Mutating a nanobody against a WGR domain-containing protein

The target is a WGR domain-containing protein, possibly just one domain of it: MQLRSDMKAIHQQYTYRPLRWRWAVYHETMYRQGDSYPPKLSTIGTKVCEYQTREEARREVYRLNGWTYREKKV

The starting nanobody, numbered sequentially like the target rather than by an antibody scheme: QVQLVESGGGSVQAGGSLRLSCAASGSTSNILLMGWFRQAPGKEREGVAALLKSDGETYYADSVKGRFTVSLDNAKNTVYLQMNSLKPEDTALYYCAALTLNSDPFIGIGERYYWGQGTQVTVSA

All structures and outcomes here come from computation, and none from measurement.

Is the G108M variant worth synthesizing for tighter binding? Result: No, it is predicted to bind worse. The binder's Gly108, in CDR3, only grazes the target's Thr15, Arg17 and Glu28. With methionine there, the complex cannot be modelled reliably, perhaps because a long side chain has no room. The starting nanobody remains the parent sequence, which only an improved variant replaces.

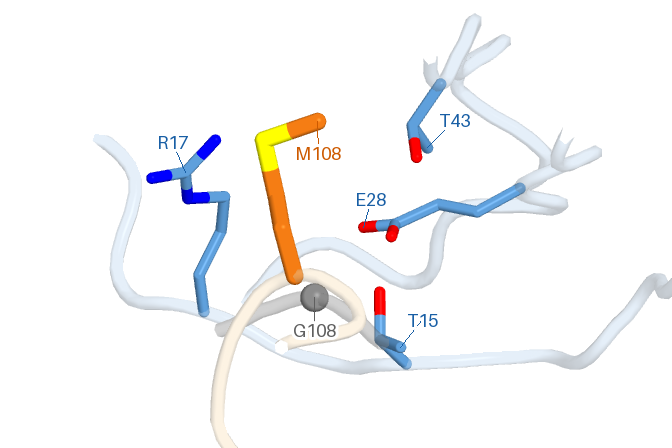
G108M beside target Thr15, Arg17, Glu28 and Thr43, with the old side chain gray, the new one orange and target residues blue. Throughout, dashed lines are the polar contacts of just the one model drawn; the discussion ignores those that don't recur across predictions.

Suppose L101N is introduced. What happens to binding? Result: It is expected to weaken. Leu101 in CDR3 rests against the target's His11 and Met30, and the variant has no dependable bound model. A polar amide is probably a poor substitute for leucine against a ring and a greasy methionine.

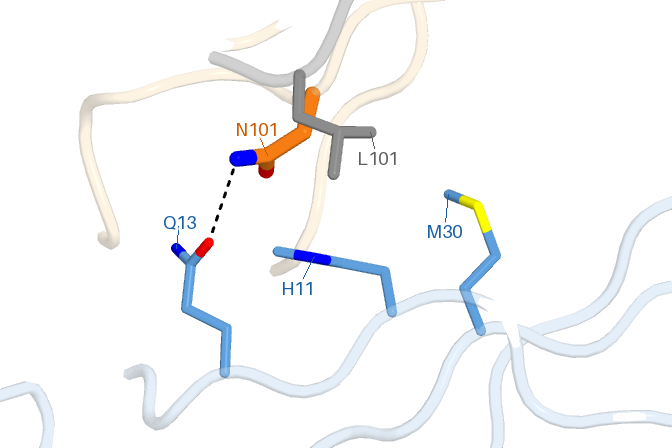
L101N with target His11, Gln13 and Met30.

True or false: G108E binds less tightly than the parent sequence. Result: True, by prediction. Glutamate could in principle pair with the target's Arg17, but it also brings bulk and a like charge near the target's Glu28. No clear binding mode emerges. Since uncharged methionine also loses, size is the simpler explanation.

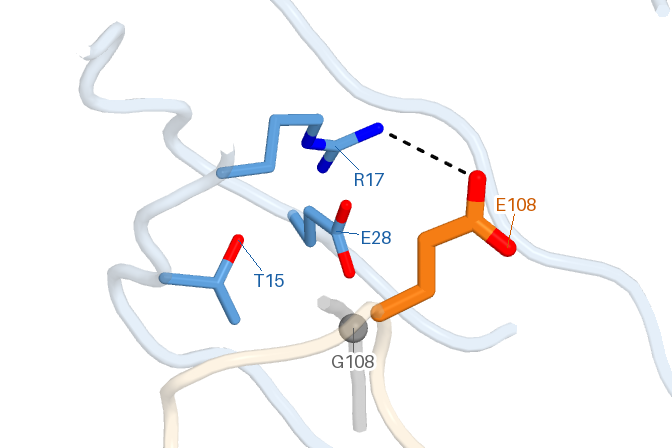
G108E with target Thr15, Arg17 and Glu28.

Is binding diminished in the I109Q variant? Result: Yes, predicted binding falls. Ile109 in CDR3 nestles among the target's His11, Gln13, Glu28 and Met30, whereas the glutamine variant cannot be placed with confidence. Although several of those neighbours are polar, their carbon surfaces seem to prefer a compact hydrophobic partner.

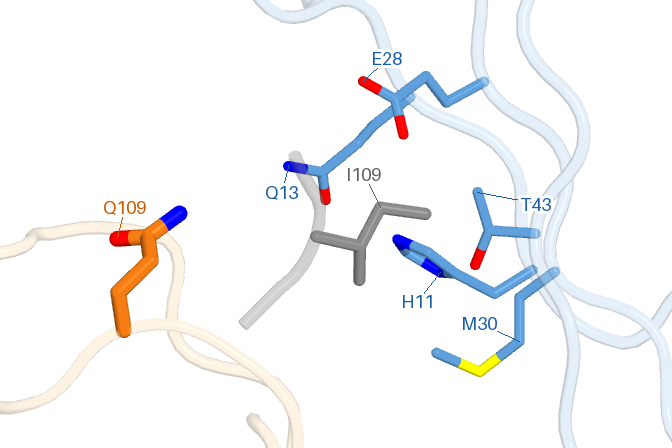
I109Q laid onto the parent's pose, among target His11, Gln13, Glu28 and Met30.

How should L99W rank against the parent sequence? Result: Below it in predicted binding. Leu99 in CDR3 makes only glancing contact with the target's Leu41. Tryptophan offers more surface but yields no trustworthy complex, so its large ring may not fit.

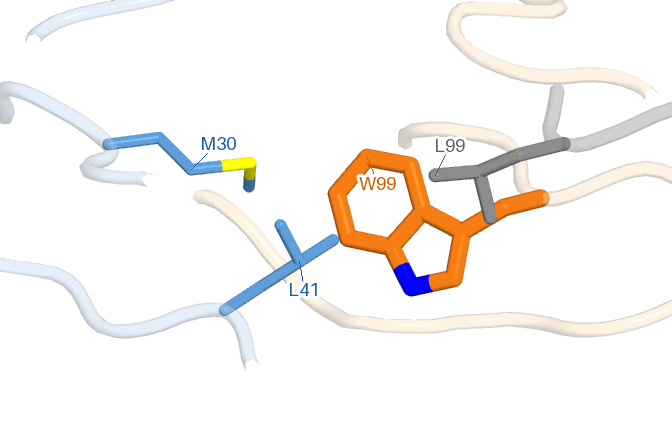
L99W with target Met30 and Leu41.

Is L99A worth making for tighter binding? Result: No, it is expected to bind worse. Alanine removes most of the side chain that reaches toward the target's Leu41, and the bound arrangement is again uncertain. With larger and smaller residues both losing, leucine's size appears to matter, possibly for supporting the binder's own loop.

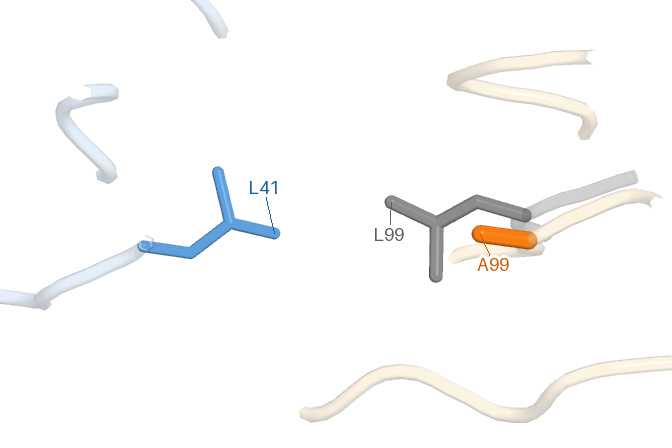
L99A with target Leu41.

Suppose F106I+G108Y is introduced into CDR3. What happens? Result: Predicted binding weakens. In the parent sequence, Phe106 lies against the target's Tyr16 and Trp23, and Gly108 skims its Thr15, Arg17 and Glu28. The variant gives no reliable structure. The lost aromatic ring, the added bulk at 108, or both could be responsible.

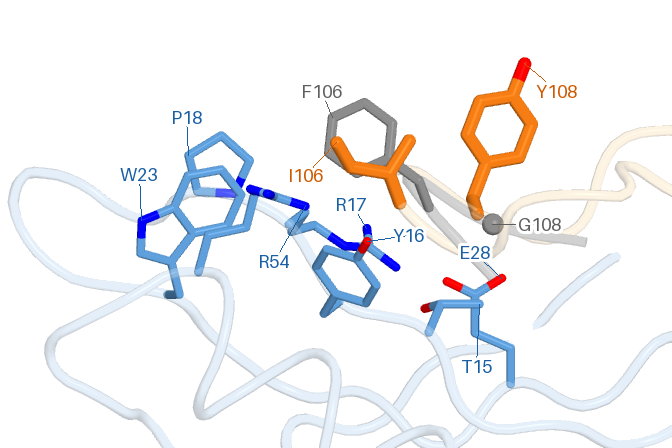
F106I+G108Y with target Thr15, Tyr16, Arg17, Trp23 and Glu28.

True or false: S103T binds less tightly than the parent sequence. Result: False; it is predicted to bind more tightly. Ser103 in CDR3 merely brushes the target's Trp67, while Thr103 makes a backbone hydrogen bond with the target's Gln13. The binder's Ile107 also gains one with the target's Arg17. Threonine's branched side chain may steady a loop shape that suits these bonds. S103T joins the parent sequence.

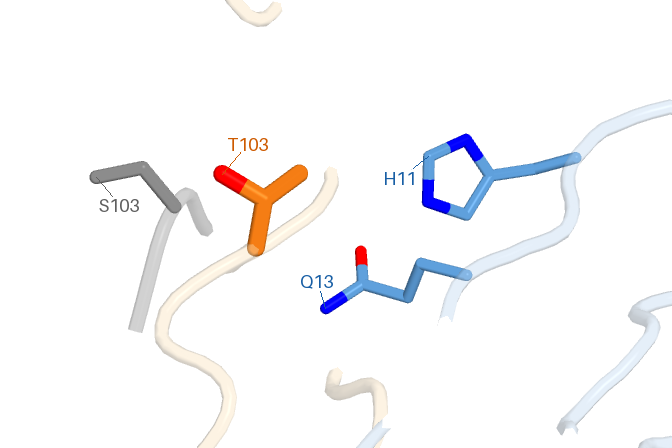
S103T with target His11 and Gln13.

Is binding diminished by I109L? Result: Yes, in the prediction. Leucine keeps isoleucine's contacts with the target's His11, Gln13 and Glu28, including a backbone hydrogen bond to Glu28, and adds Met30. However, the binder's Ile107 loses its backbone hydrogen bonds to the target's Tyr16 and Arg17. Moving a side-chain branch appears enough to disturb the neighbouring backbone.

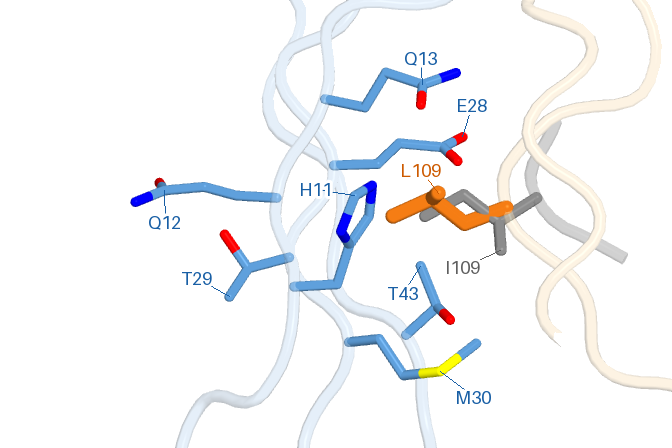
I109L with target His11, Gln13, Glu28 and Met30.

Where does L33E rank against the parent sequence? Result: About level in predicted binding. Leu33 in CDR1 scarcely reaches the target's Tyr37 and Pro39, whereas Glu33 forms a salt bridge with its Arg32. The binder's Glu57 and Leu99 gain packing against the target's Lys8 and Leu41, respectively, but the binder's Tyr59 loses its hydrogen bond to Arg32. These changes may cancel, and the parent sequence stays as it is.

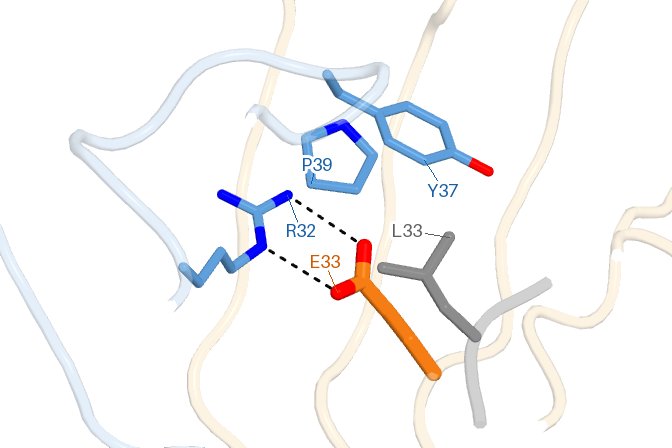
L33E with target Arg32, Tyr37 and Pro39.

Is F106K worth synthesizing for tighter binding? Result: No, it is predicted to bind far worse. The ring that meets the target's Tyr16 and Trp23 is gone, and no convincing complex is found. The target's Arg54 is nearby, so repulsion of the positive lysine is a plausible cause.

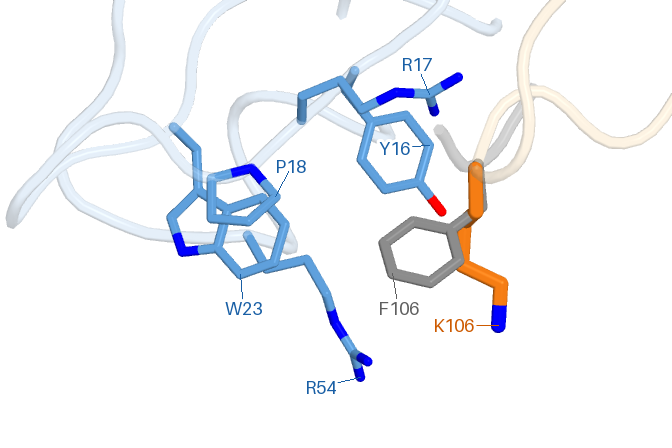
F106K with target Tyr16, Trp23 and Arg54.

What happens if I109Y is introduced? Result: Computed binding weakens sharply. Isoleucine fits against the target's His11, Gln13 and Glu28, but the tyrosine variant has no secure placement. A site that disfavors even leucine probably cannot accommodate a phenol ring.

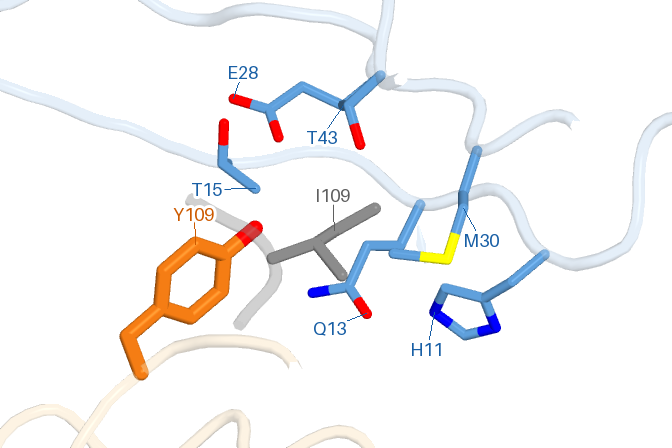
I109Y laid onto the parent's pose, among target His11, Gln13, Glu28 and Met30.

True or false: L33E+F106E binds less tightly than the parent sequence. Result: False; it is expected to bind more tightly. The binder's Glu33 again pairs with the target's Arg32. Glu106 gives up phenylalanine's contact with the target's Trp23, but still packs against its Tyr16, adds a hydrogen bond there, and lies along its Arg54 in a salt bridge. The binder's Leu52 and Leu99 gain packing with the target's Lys8 and Leu41.

There are costs too: the binder's Tyr59 and Ile107 lose hydrogen bonds to the target's Arg32 and Tyr16, and Pro105 leaves the target's Val61. Since L33E alone is neutral, the gain appears to need F106E, plausibly through pairing with Arg54, though the mutations may depend on each other. Both are carried forward.

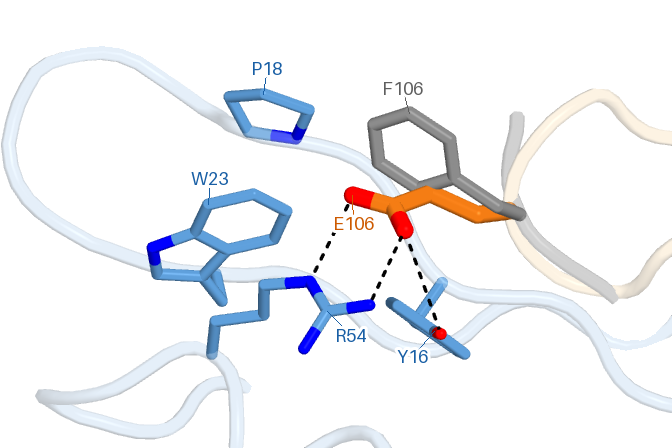
F106E with target Tyr16, Pro18, Trp23 and Arg54.

Does Y59P diminish binding? Result: Yes, modelled binding is weaker. Tyr59 in CDR2 leans on the target's Arg32 and Asp35, and proline keeps only Asp35. The binder's Leu52 shifts from the target's Lys8 to Arg32, its Tyr113 gains the target's Pro39, and its Glu111 loses the target's Met30. These shifts apparently cannot replace the aromatic ring, and proline may also strain the backbone.

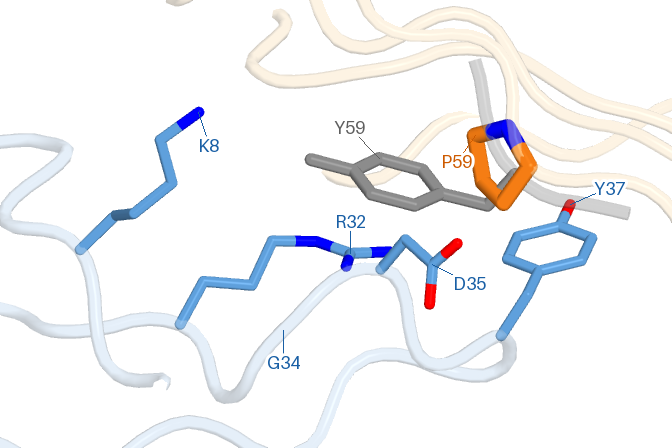
Y59P with target Arg32, Asp35 and Tyr37.

How does Y113D rank against the parent sequence? Result: Lower in predicted binding. Tyr113 in CDR3 lightly touches the target's Tyr37, Pro38 and Pro39, while aspartate makes no lasting contact. The binder's Trp36 gains a backbone hydrogen bond to that Tyr37, but its Leu52 and Glu111 come away from the target's Lys8 and Met30. A short, charged side chain probably suits this ring-rich loop poorly.

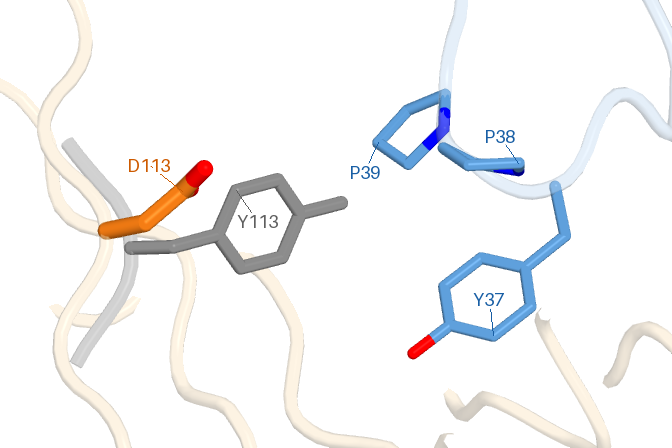
Y113D with target Tyr37, Pro38 and Pro39.

Is Y59N+L101I worth making for tighter binding? Result: No, it is predicted to bind worse. Asn59 hardly reaches the target's Arg32 and Asp35, which tyrosine covers, while Ile101 retains leucine's contacts with the target's His11 and Met30. New packing by the binder's Leu32, Glu57 and Pro105 does not make up the difference. The contacts cast suspicion on Y59N, but neither mutation is tested alone.

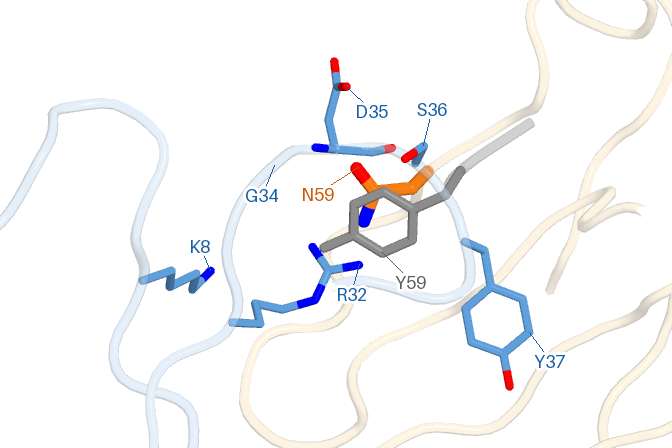
Y59N with target Arg32, Asp35 and Tyr37.

Suppose I109N is introduced. What becomes of binding? Result: It is expected to weaken greatly. Ile109 now contacts the target's His11, Gln13, Glu28, Met30 and Thr43, with a backbone hydrogen bond to Glu28. Asparagine leaves the complex unresolved, probably because a small polar group cannot replace that nonpolar packing.

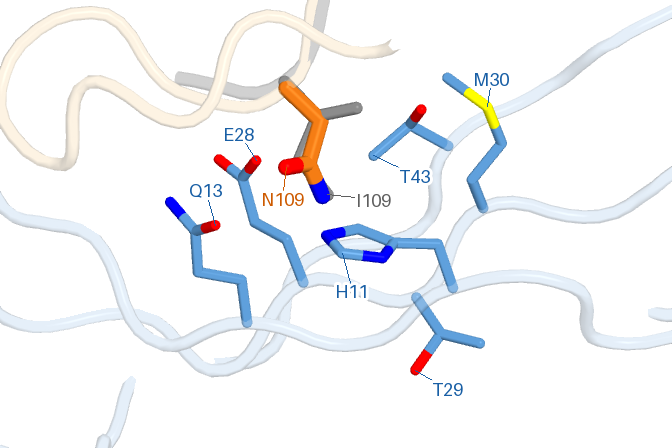
I109N with target His11, Gln13, Glu28, Met30 and Thr43.

True or false: G108A binds less tightly than the parent sequence. Result: False; predicted binding is roughly equal. Alanine skims the target's Arg17 and Glu28 much as glycine does, while the binder's Ile109 and Glu111 lose packing with the target's His11 and Met30, respectively. A methyl group seems tolerable but brings no benefit, so glycine stays.

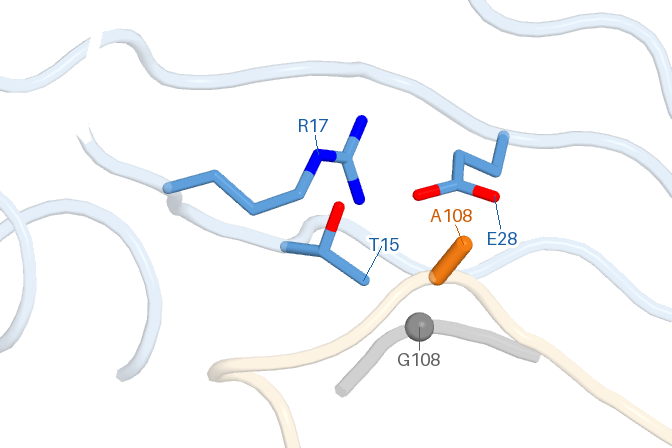
G108A with target Thr15, Arg17 and Glu28.

Is binding diminished in the S54I variant? Result: No, predicted binding is enhanced. Ser54 in CDR2 has no consistent partner, whereas Ile54 settles against the target's Ile10. Covering this hydrophobic side chain probably outweighs the lost contact between the binder's Leu52 and the target's Lys8. S54I is kept.

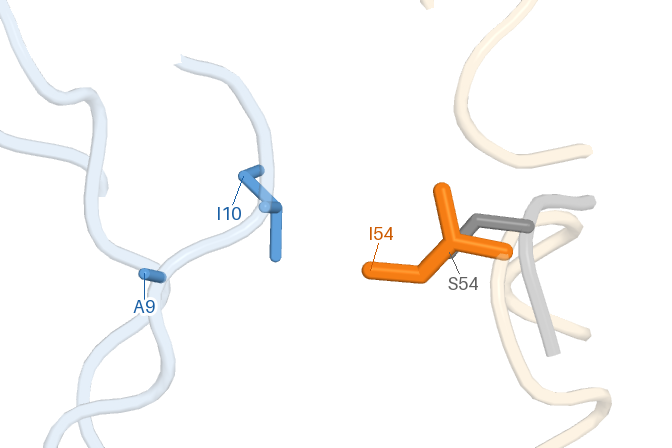
S54I with target Ala9 and Ile10.

The best design overall is L33E+S54I+S103T+F106E. It is predicted to bind far better than the starting nanobody, with moderate confidence in the modelled interface.

Its sequence: QVQLVESGGGSVQAGGSLRLSCAASGSTSNILEMGWFRQAPGKEREGVAALLKIDGETYYADSVKGRFTVSLDNAKNTVYLQMNSLKPEDTALYYCAALTLNTDPEIGIGERYYWGQGTQVTVSA

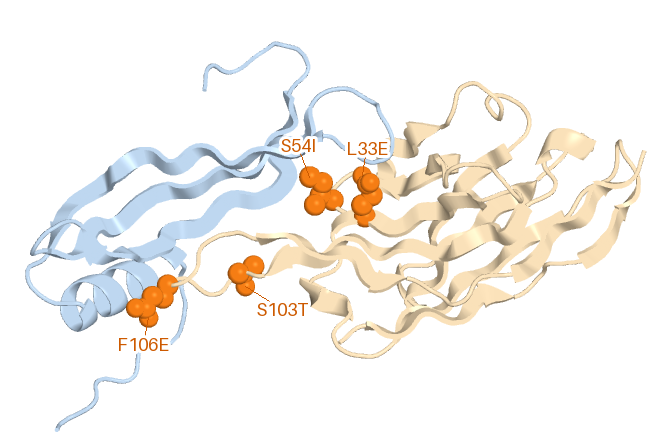
The whole final complex, with the target pale blue, the binder pale orange and the side chains of L33E+S54I+S103T+F106E as orange spheres.

What, then, does this target want from a binder? The predictions favor an interface carried largely by CDR3, with closely sized hydrophobic side chains: Ile109 among the target's His11, Gln13, Glu28, Met30 and Thr43, Leu101 against its His11 and Met30, and Leu99 against its Leu41. The binder's Thr103 and Pro105 provide backbone hydrogen bonds with the target's Gln13 and Tyr16. Glutamates at binder positions 33 and 106, favored as a pair, meet the target's Arg32 and Arg54.

In CDR2, the favored design covers the target's Ile10 with Leu52 and Ile54, pairs its Lys8 with Asp55 and Glu57, and lays the ring of Tyr59 over its Arg32 and Asp35. The binder's framework Phe37 rests on the target's Tyr37 and Pro38. Within the binder, the predictions disfavor every replacement tried for Ile109 and Leu99, side chains much larger than alanine at 108, lysine at 106, asparagine at 101, and the substitutions tried for the tyrosines at 59 and 113.